# Editing a minibinder against a tripartite tricarboxylate transporter protein

An arginine, set in a loop between a phenylalanine and a run of glycines, marks the site studied here. The target was a tripartite tricarboxylate transporter substrate binding protein from Pseudomonadota, possibly a single domain of it, and the binder was a 63-residue minibinder. All structures and outcomes came from computation, and none was measured by experiment.

Target sequence: MSLRRSILLALMALAPVAAAQDYPSRPIRFIIPYPPGVGTDTVARLLNPDLIERLGQQVVIDNRGGANAIVGTDIAAKATPDGYTMLFCLPANLVINPAYYAKLPYDPSRDFTPLIHLDNLAFMLTVNPSLPVKTVADLINLARAKPGQLNFGSSGLGSSPQMASELIKVMAKVNMVHVPFRGGGPALAALMAGEVQFWVGTVISQLPHVKSGRLRAVAVTTKNRLASLPDLPTIGETLPGYESVIWHGVVVPKGTPAAIVRQLNAAFNSVLRLPEIAKRLRNSGVEPVGGTPEEFAALIKSETVTYAKLLKEIGMAGTAR

Starting binder sequence: VDEAALRRAVKAYRLFERSLDQEDFDEEGFGSSDSTDDYFQYFINEVLKNFGVDAEEFLRAVR

This is the structural model for those sequences.
């Protein structure tokens, strides 16, 4: 009787501990802070079948667009830190908005734990072919000779295309004028028509027009030249330290257990290393990265400082509502 | 005063104004173009000063 009691009590004491270690045990919510069918959604949906396979649970894409990604980011910031909510992120919601908006309902450093750096979407500096600019140095020299006379487009106020061009302006100390558009398509059309002089936009959207001669490629915005465009220099070869890309990543609510963070990170890295996934991402214009949560945390920290300084220097810090 | 600068400012404004009538679609890969911020306010307060043009003089020119 006493031996059976001791075994029974020991079994009862172990059962709660075993149940607490079961993760994931239900569907995971993957918040995408943009409408369905745009590039963040496309990347998430491309990765998702293989994520589901590795995690053994559904990963439910939940598009929560609006207010420059603030709506979806705020929802994720307030989610339970239990591993069942994660957020697709990029410079806009993690590092630009904190510097651009006077008031945000979230704080990335307080509210999130970085999970993984998924990929980079490279930009390309292009000009209208009628502009006498073939190099970054030519652009800078022309801007110095004609201050305030070169217009550059963007996909909107506070957009990554704007920031990539503003960074050139600040680092080169030249006066060039931002003309915002409501989307990359209208901005690109204006550039091809010669209505603005240059912009910085995605390689994937611009490369057909470069090949057709409607645009001239000057440089890429990446740290290193792209393997696919080995003859196209980086802006950093002229302006040391210049780098501007859209990076994509995933974050989870602050306080998510470290073991869950490692498990999610491992699942994402496993998917990103699949050759067919890497090929599909590259065909969509993004380069897979992967890595540790700490590597992504370091990127976010560095980029937070960069954009705070940039927005202050261009007079946009705290000006959005 | 500087009529050439005023003409450049008006041209930049007309480009911006035309884009407001287009569908608000963005490849989010550019990170922020679905903002509903007041683009007109941004142009008057931030863009226009880069031309060195007085706001009252500009507003009369665009009617």
């Amino acid at each position: 009787m006493s031996l059976r009691r001791s075994i029974l009590l020991a079994l009862m004491a172990l059962a709660p501990v075993a149940a607490a270690q079961d993760y994931p045990s239900r569907p995971i919510r993957f918040i995408i802070p943009y409408p369905p069918g745009v590039g963040t959604d496309t990347v998430a949906r491309l990765l998702n079948p293989d994520l589901i396979e590795r995690l053994g649970q559904q990963v439910v894409i939940d598009n929560r667009g609006g207010a420059n990604a603030i709506v979806g980011t705020d929802i994720a910031a307030k989610a339970t830190p239990d591993g069942y909510t994660m957020l697709f992120c990029l410079p806009a919601n993690l590092v630009i908005n904190p510097a651009y908006y006077a008031k945000l309902p979230y704080d990335p450093s307080r509210d999130f734990t970085p999970l993984i750096h998924l990929d980079n979407l490279a930009f390309m500096l292009t000009v209208n072919p009628s502009l006498p600019v073939k190099t970054v140095a030519d652009l800078i020299n022309l801007a110095r000779a004609k201050p305030g006379q070169l217009n550059f487009g963007s996909s909107g106020l506070g957009s990554s295309p704007q920031m990539a061009s503003e960074l050139i302006k600040v680092m080169a100390k030249v006066n060039m004028v931002h003309v915002p558009f409501r989307g990359g398509g209208p901005a690109l059309a204006a550039l091809m028509a010669g209505e603005v002089q240059f912009w910085v936009g995605t390689v994937i959207s611009q490369l057909p027009h470069v090949k057709s001669g409607r645009l001239r490629a000057v440089a890429v915005t990446t740290k290193n030249r792209l393997a696919s465009l080995p003859d196209l220099p980086t802006i950093g070869e002229t302006l040391p330290g210049y780098e501007s890309v859209i990076w994509h990543g995933v974050v989870v609510p602050k306080g998510t257990p470290a073991a869950i963070v490692r498990q999610l990170n491992a699942a994402f890295n496993s998917v990103l290393r699949l050759p067919e996934i890497a090929k599909r991402l590259r065909n969509s214009g993004v380069e897979p990265v992967g890595g540790t949560p700490e590597e992504f945390a370091a990127l976010i920290k560095s980029e937070t400082v960069t954009y705070a300084k940039l927005l202050k220097e261009i007079g946009m810090a705290g000006t959005a509502r | 005063v500087d009529e050439a600068a005023l003409r450049r400012a008006v041209k930049a404004y007309r480009l911006f104004e035309r884009s407001l009538d287009q569908e608000d679609f963005d490849e989010e890969g550019f990170g922020s173009s679905d903002s509903t911020d007041d683009y007109f306010q941004y142009f008057i307060n931030e863009v226009l000063k880069n031309f060195g043009v007085d706001a009252e003089e500009f507003l009369r020119a665009v009617r």

Every edit was made in the binder, on the current lead, meaning the best design up to that point.

## 1. Phe51Met

Phe51 lay in the binder's second helix. Its contacts were unknown, because the starting design could not be placed reliably on the target.

Variant Phe51Met was predicted to enhance affinity and became the current lead. Met51 packed against target Val177. A flexible, nonpolar side chain may have fitted this strand residue more easily than a rigid ring did.

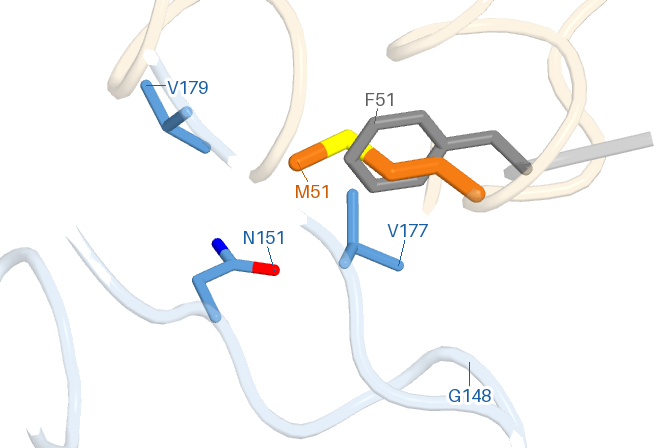
Phe51Met is shown near target Asn151, Val177 and Val179, with the old side chain gray, the new one orange and target residues blue. Dashes in these pictures mark polar contacts in a single prediction; only those that persist from model to model count as bonds in the text.

## 2. Glu27Ala + Tyr39Arg

Binder loop residue Glu27 packed against and hydrogen-bonded to target Thr202, and formed a backbone hydrogen bond with target Gly39. Binder Tyr39, in the second helix, lay against target Gly156, Leu157 and Pro180 and hydrogen-bonded to the Leu157 backbone.

This form performed far worse than the current lead in the model and was dropped. No reliable binding pose remained. Alanine removed a hydrogen-bonding side chain, while arginine brought charge to a largely nonpolar patch. Either could have been responsible.

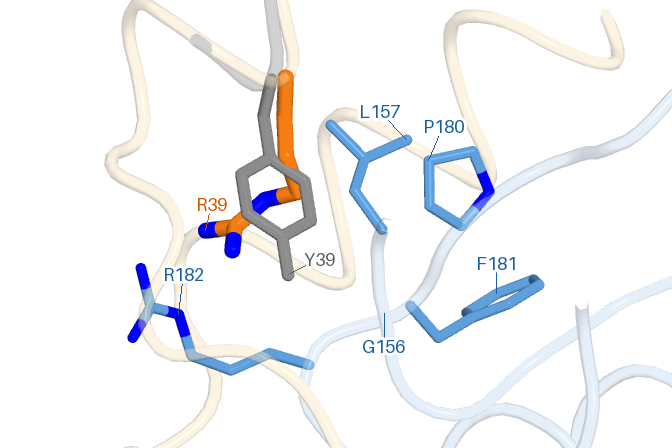
Tyr39Arg is shown with target Leu157, Pro180, Phe181 and Arg182.

## 3. Leu15Ala + Phe25Val

Leu15, in the binder's first helix, touched target Phe181 and Glu195. Binder loop residue Phe25 rested on target Pro35.

Predicted binding improved greatly, and both edits were carried forward. Ala15 kept both of leucine's partners, whereas Val25 had no persistent contact. Removing bulk may have let the helix or loop settle more comfortably, but the two contributions could not be separated.

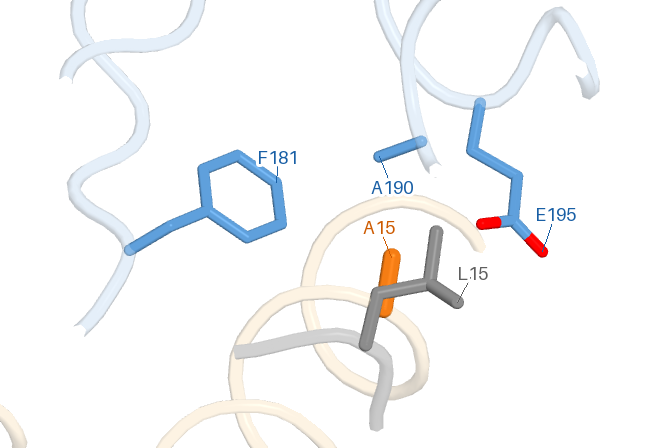
Leu15Ala is shown with target Phe181, Ala190 and Glu195.

## 4. Phe16Met

Phe16, also in the binder's first helix, packed against target Pro180.

The variant outperformed the current lead computationally and replaced it. Met16 still touched Pro180, while binder Tyr39 gained packing with target Phe181 and lost it with Leu157. The more pliable methionine perhaps let the two helices adjust around the proline they both touched.

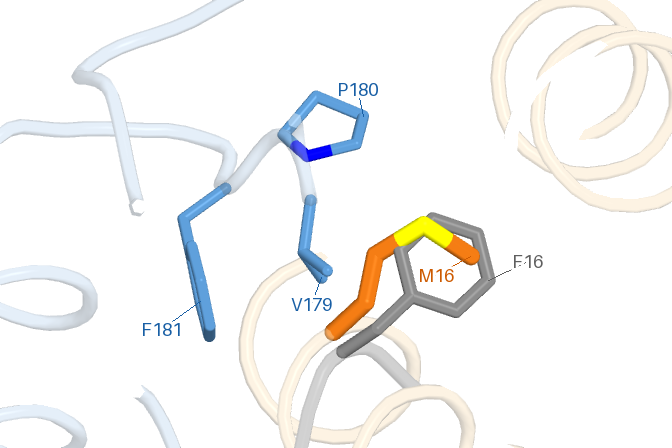
Phe16Met is shown with target Val179, Pro180 and Phe181.

## 5. Val25Met

Val25, in the binder's loop, had no lasting contact with the target.

Val25Met had essentially no predicted effect, so valine stayed. Methionine found no stable partner either, suggesting that extra nonpolar reach offered little here.

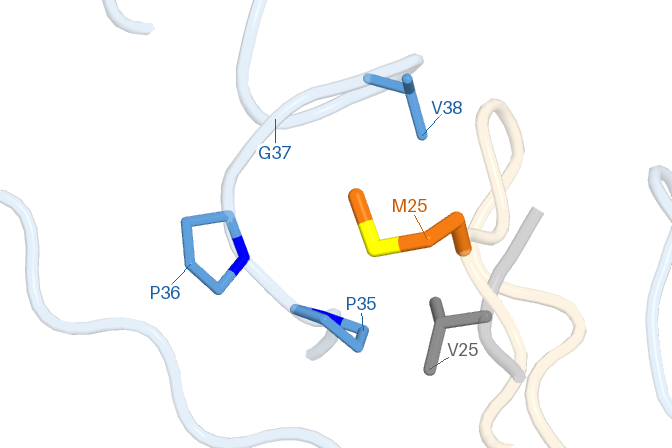
Val25Met is shown near target Pro35, Pro36, Gly37 and Val38.

## 6. Asp24Glu

Binder loop residue Asp24 lay against target Arg182.

Under Asp24Glu, modelled affinity held steady, and the edit was not adopted. Glu24 kept the contact, and binder Asp34 gained a hydrogen bond to target Tyr100. Both acids apparently suited the arginine's surroundings equally well.

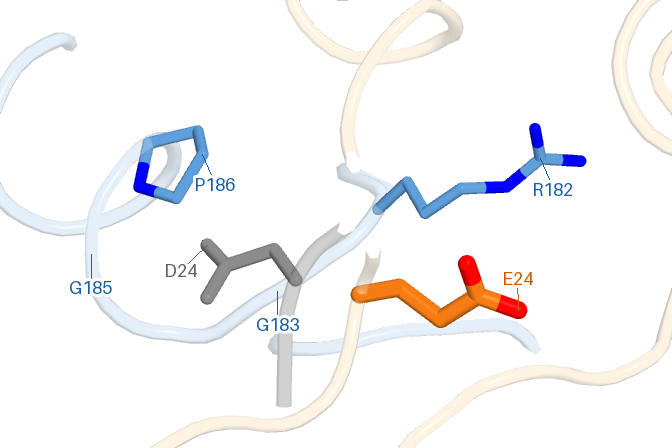
Asp24Glu is shown with target Arg182, Gly183, Gly185 and Pro186.

## 7. Asp34Glu

Asp34, further along the binder's loop, hydrogen-bonded through its backbone to target Arg182.

Variant Asp34Glu was predicted to preserve affinity, leaving the current lead unchanged. Glu34 retained the bond and reached target Leu157. A charged side chain probably gained little from touching a leucine.

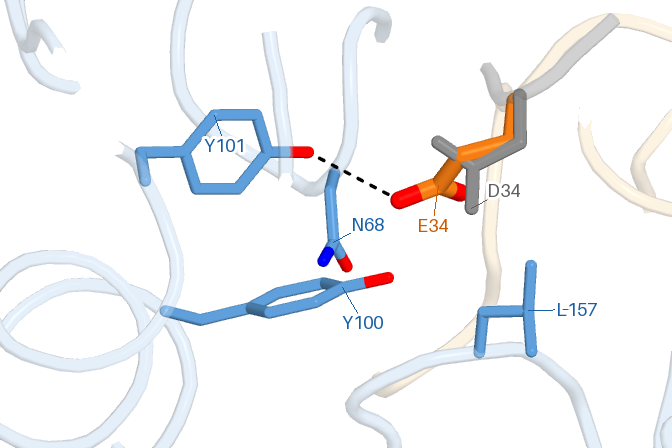
Asp34Glu is shown with target Asn68, Tyr100, Tyr101 and Leu157.

## 8. Leu20Glu + Gly29Leu

Leu20, in the binder's first helix, packed against target Arg182 and hydrogen-bonded to it through the backbone. Binder loop residue Gly29 only grazed target Tyr34, Val38 and Gly39.

This form was predicted to perform worse than the current lead and was discarded. Glu20 formed a salt bridge with Arg182 but lost the backbone bond, and Leu29 had no consistent contact. Another backbone bond to Arg182 shifted from binder Asp34 to Ser35, and binder Tyr39 regained packing and a hydrogen bond with target Leu157. Losing glycine's flexibility may have distorted the loop, although neither edit was tested alone.

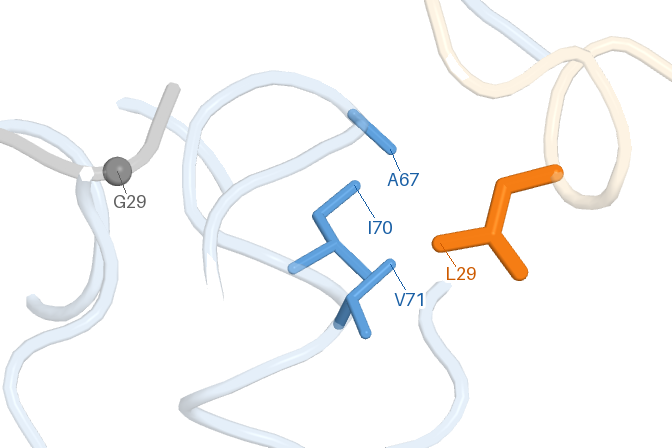
Gly29Leu is shown near target Ala67, Ile70 and Val71, with the old binder superimposed on the new pose.

## 9. Phe30Met + Tyr39Trp

Binder loop residue Phe30 packed against target Leu90, Ser160, Pro161 and Ile246. In the second helix, binder Tyr39 lay against target Pro180, Phe181 and Arg182.

Computed binding worsened, and neither edit was kept. Met30 lost the ring's contacts and merely brushed target Ser155. Trp39 added target Gly156 and Leu157 to tyrosine's partners, but binder Leu20 lost its hold on Arg182. The cost could have come from lost packing at position 30, crowding by tryptophan, or both.

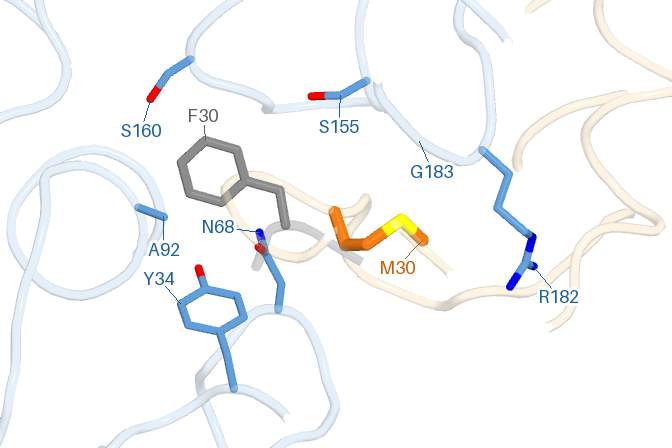
Phe30Met is shown with target Tyr34, Asn68, Ser155 and Ser160.

## 10. Ser35Glu

Binder loop residue Ser35 made only glancing contact with target Arg182.

The variant matched the current lead in the prediction and was set aside. Glu35 remained just as peripheral, so its negative charge was probably too poorly placed to benefit from the arginine.

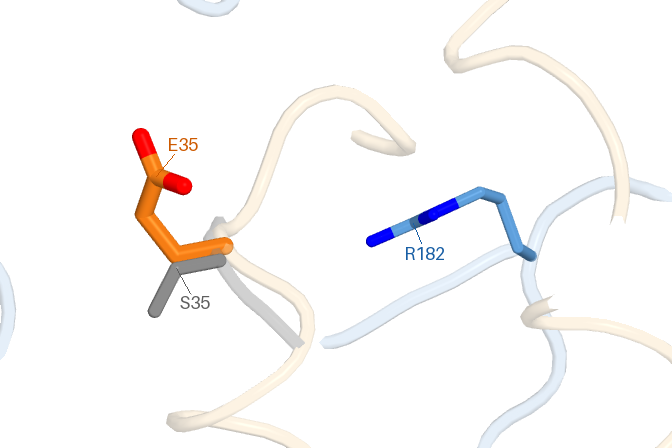
Ser35Glu is shown beside target Arg182.

## 11. Leu20Met

Binder Leu20 still met target Arg182 from the first helix, through packing and a backbone hydrogen bond.

Leu20Met was neutral in the model, and leucine was retained. Met20 kept the packing without the bond, while binder Gln22 packed against target Pro186 and binder Tyr39 against target Leu157. These changes may have offset one another.

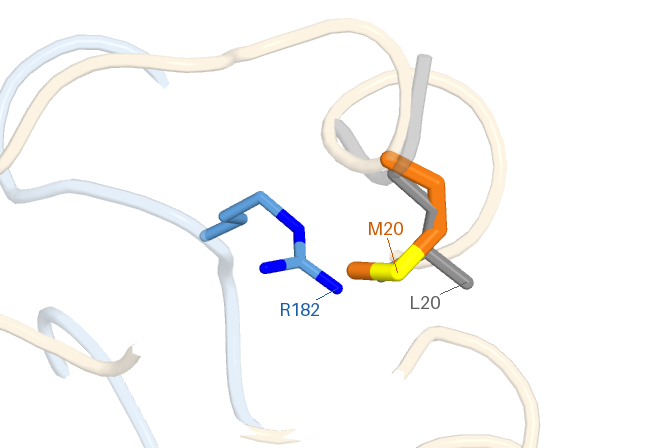
Leu20Met is shown beside target Arg182.

## 12. Glu28Val

Binder loop residue Glu28 packed against target Leu121, Thr202 and Ile246.

Under Glu28Val, expected affinity was about the same, and glutamate stayed. Val28 gave up those partners and only skimmed target Val38. The contacts did not explain why this cost so little.

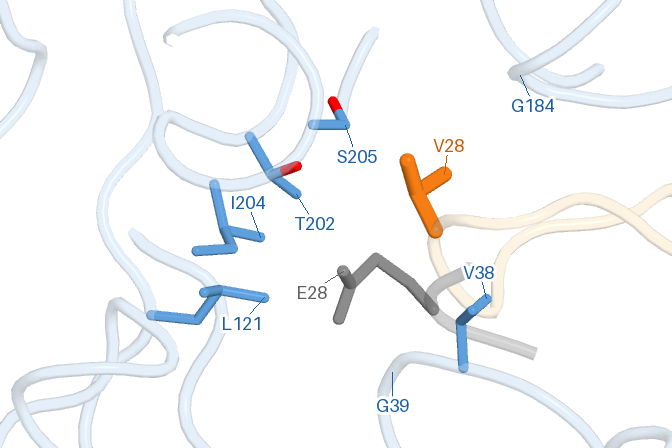
Glu28Val is shown with target Val38, Leu121, Thr202 and Ile204.

## 13. Asp34Trp + Val47Phe

Binder loop residue Asp34 offered its backbone hydrogen bond to target Arg182. Val47, in the binder's second helix, packed against target Val177.

This variant was predicted to lower affinity sharply and was rejected. Trp34 kept the bond and reached target Tyr100, Leu157 and Ala320. Phe47 spread over target Asn151, Val177, His178 and Val179, while binder Tyr39 lost its packing with Arg182. The added contacts did not account for the decline, though one or both large rings may have strained the fit.

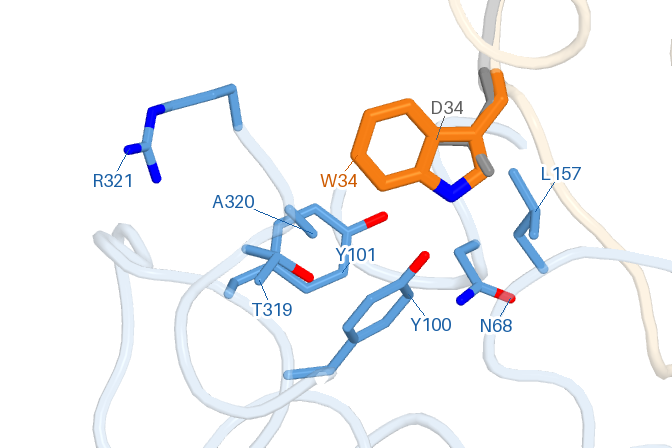
Asp34Trp is shown with target Asn68, Tyr100, Leu157 and Ala320.

## 14. Gln22Ser + Asp34Phe

In the binder's loop, Gln22 lightly touched target Arg182 and Pro186, while the Asp34 backbone hydrogen-bonded to Arg182.

This form performed better than the current lead in the model, and both edits were kept. Ser22 hydrogen-bonded to the Arg182 backbone. Phe34 preserved the existing bond and packed against target Asn68, Tyr100, Leu157 and Ala320.

Nearby, binder Asp24 gained a hydrogen bond to the target Gly185 backbone, and binder Val25 and Asp26 reached target Val38 and Ser155, respectively. Binder Ser19 and Leu20 lost packing with Arg182, as did binder Phe30 with target Pro161.

Phenylalanine plausibly suited the Tyr100 and Leu157 patch better than an acid. However, tryptophan had reached much the same patch in a much poorer variant, and the gain could equally have come from serine.

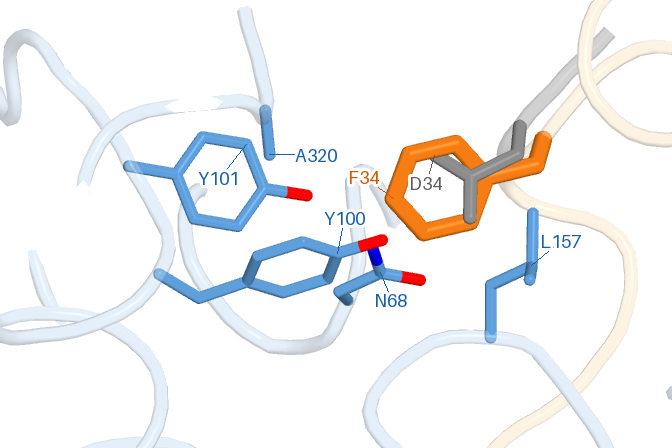
Asp34Phe is shown with target Asn68, Tyr100, Leu157 and Ala320.

## What this target wants from a binder

The best design carried Leu15Ala + Phe16Met + Gln22Ser + Phe25Val + Asp34Phe + Phe51Met. It was predicted to bind far better than the start, with a confidently modelled interface.

Final binder sequence: VDEAALRRAVKAYRAMERSLDSEDVDEEGFGSSFSTDDYFQYFINEVLKNMGVDAEEFLRAVR

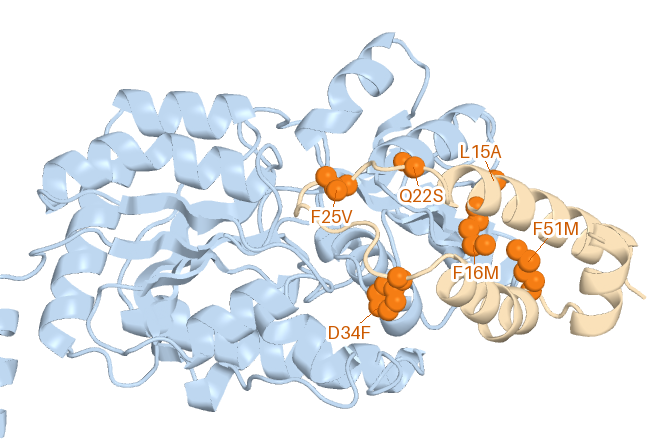
The whole final complex is shown with the target pale blue, the binder pale orange and the side chains that differ from the start as orange spheres.

The predictions favored a binder that followed the target from Val177 to Pro186. Along the strand, they favored modest or flexible nonpolar side chains: binder Met51 and Val47 on Val177, and binder Met16 on Pro180. Binder Ala15 sufficed against target Phe181, and binder Arg18 formed a salt bridge with target Glu195. Binder Tyr39 and Tyr42 combined ring packing on target Leu157 and Pro180 with hydrogen bonds.

Around target Arg182, the favored design relied on hydrogen bonds involving backbone atoms. Binder Ser19 and Ser22 bonded to the arginine's backbone, binder Leu20 and Phe34 bonded to it through their own, and binder Asp24 engaged the adjacent glycines. Small polar side chains at 19, 22 and 24 and phenylalanine at 34 fitted this arrangement, although none was shown to help on its own.

The predictions gave no reward for new or longer acids near Arg182, or for a longer side chain at binder position 25. They also argued for keeping binder Glu27, Gly29, Phe30 and Tyr39, and against combining large rings at 34 and 47, though these cautions all rested on paired edits.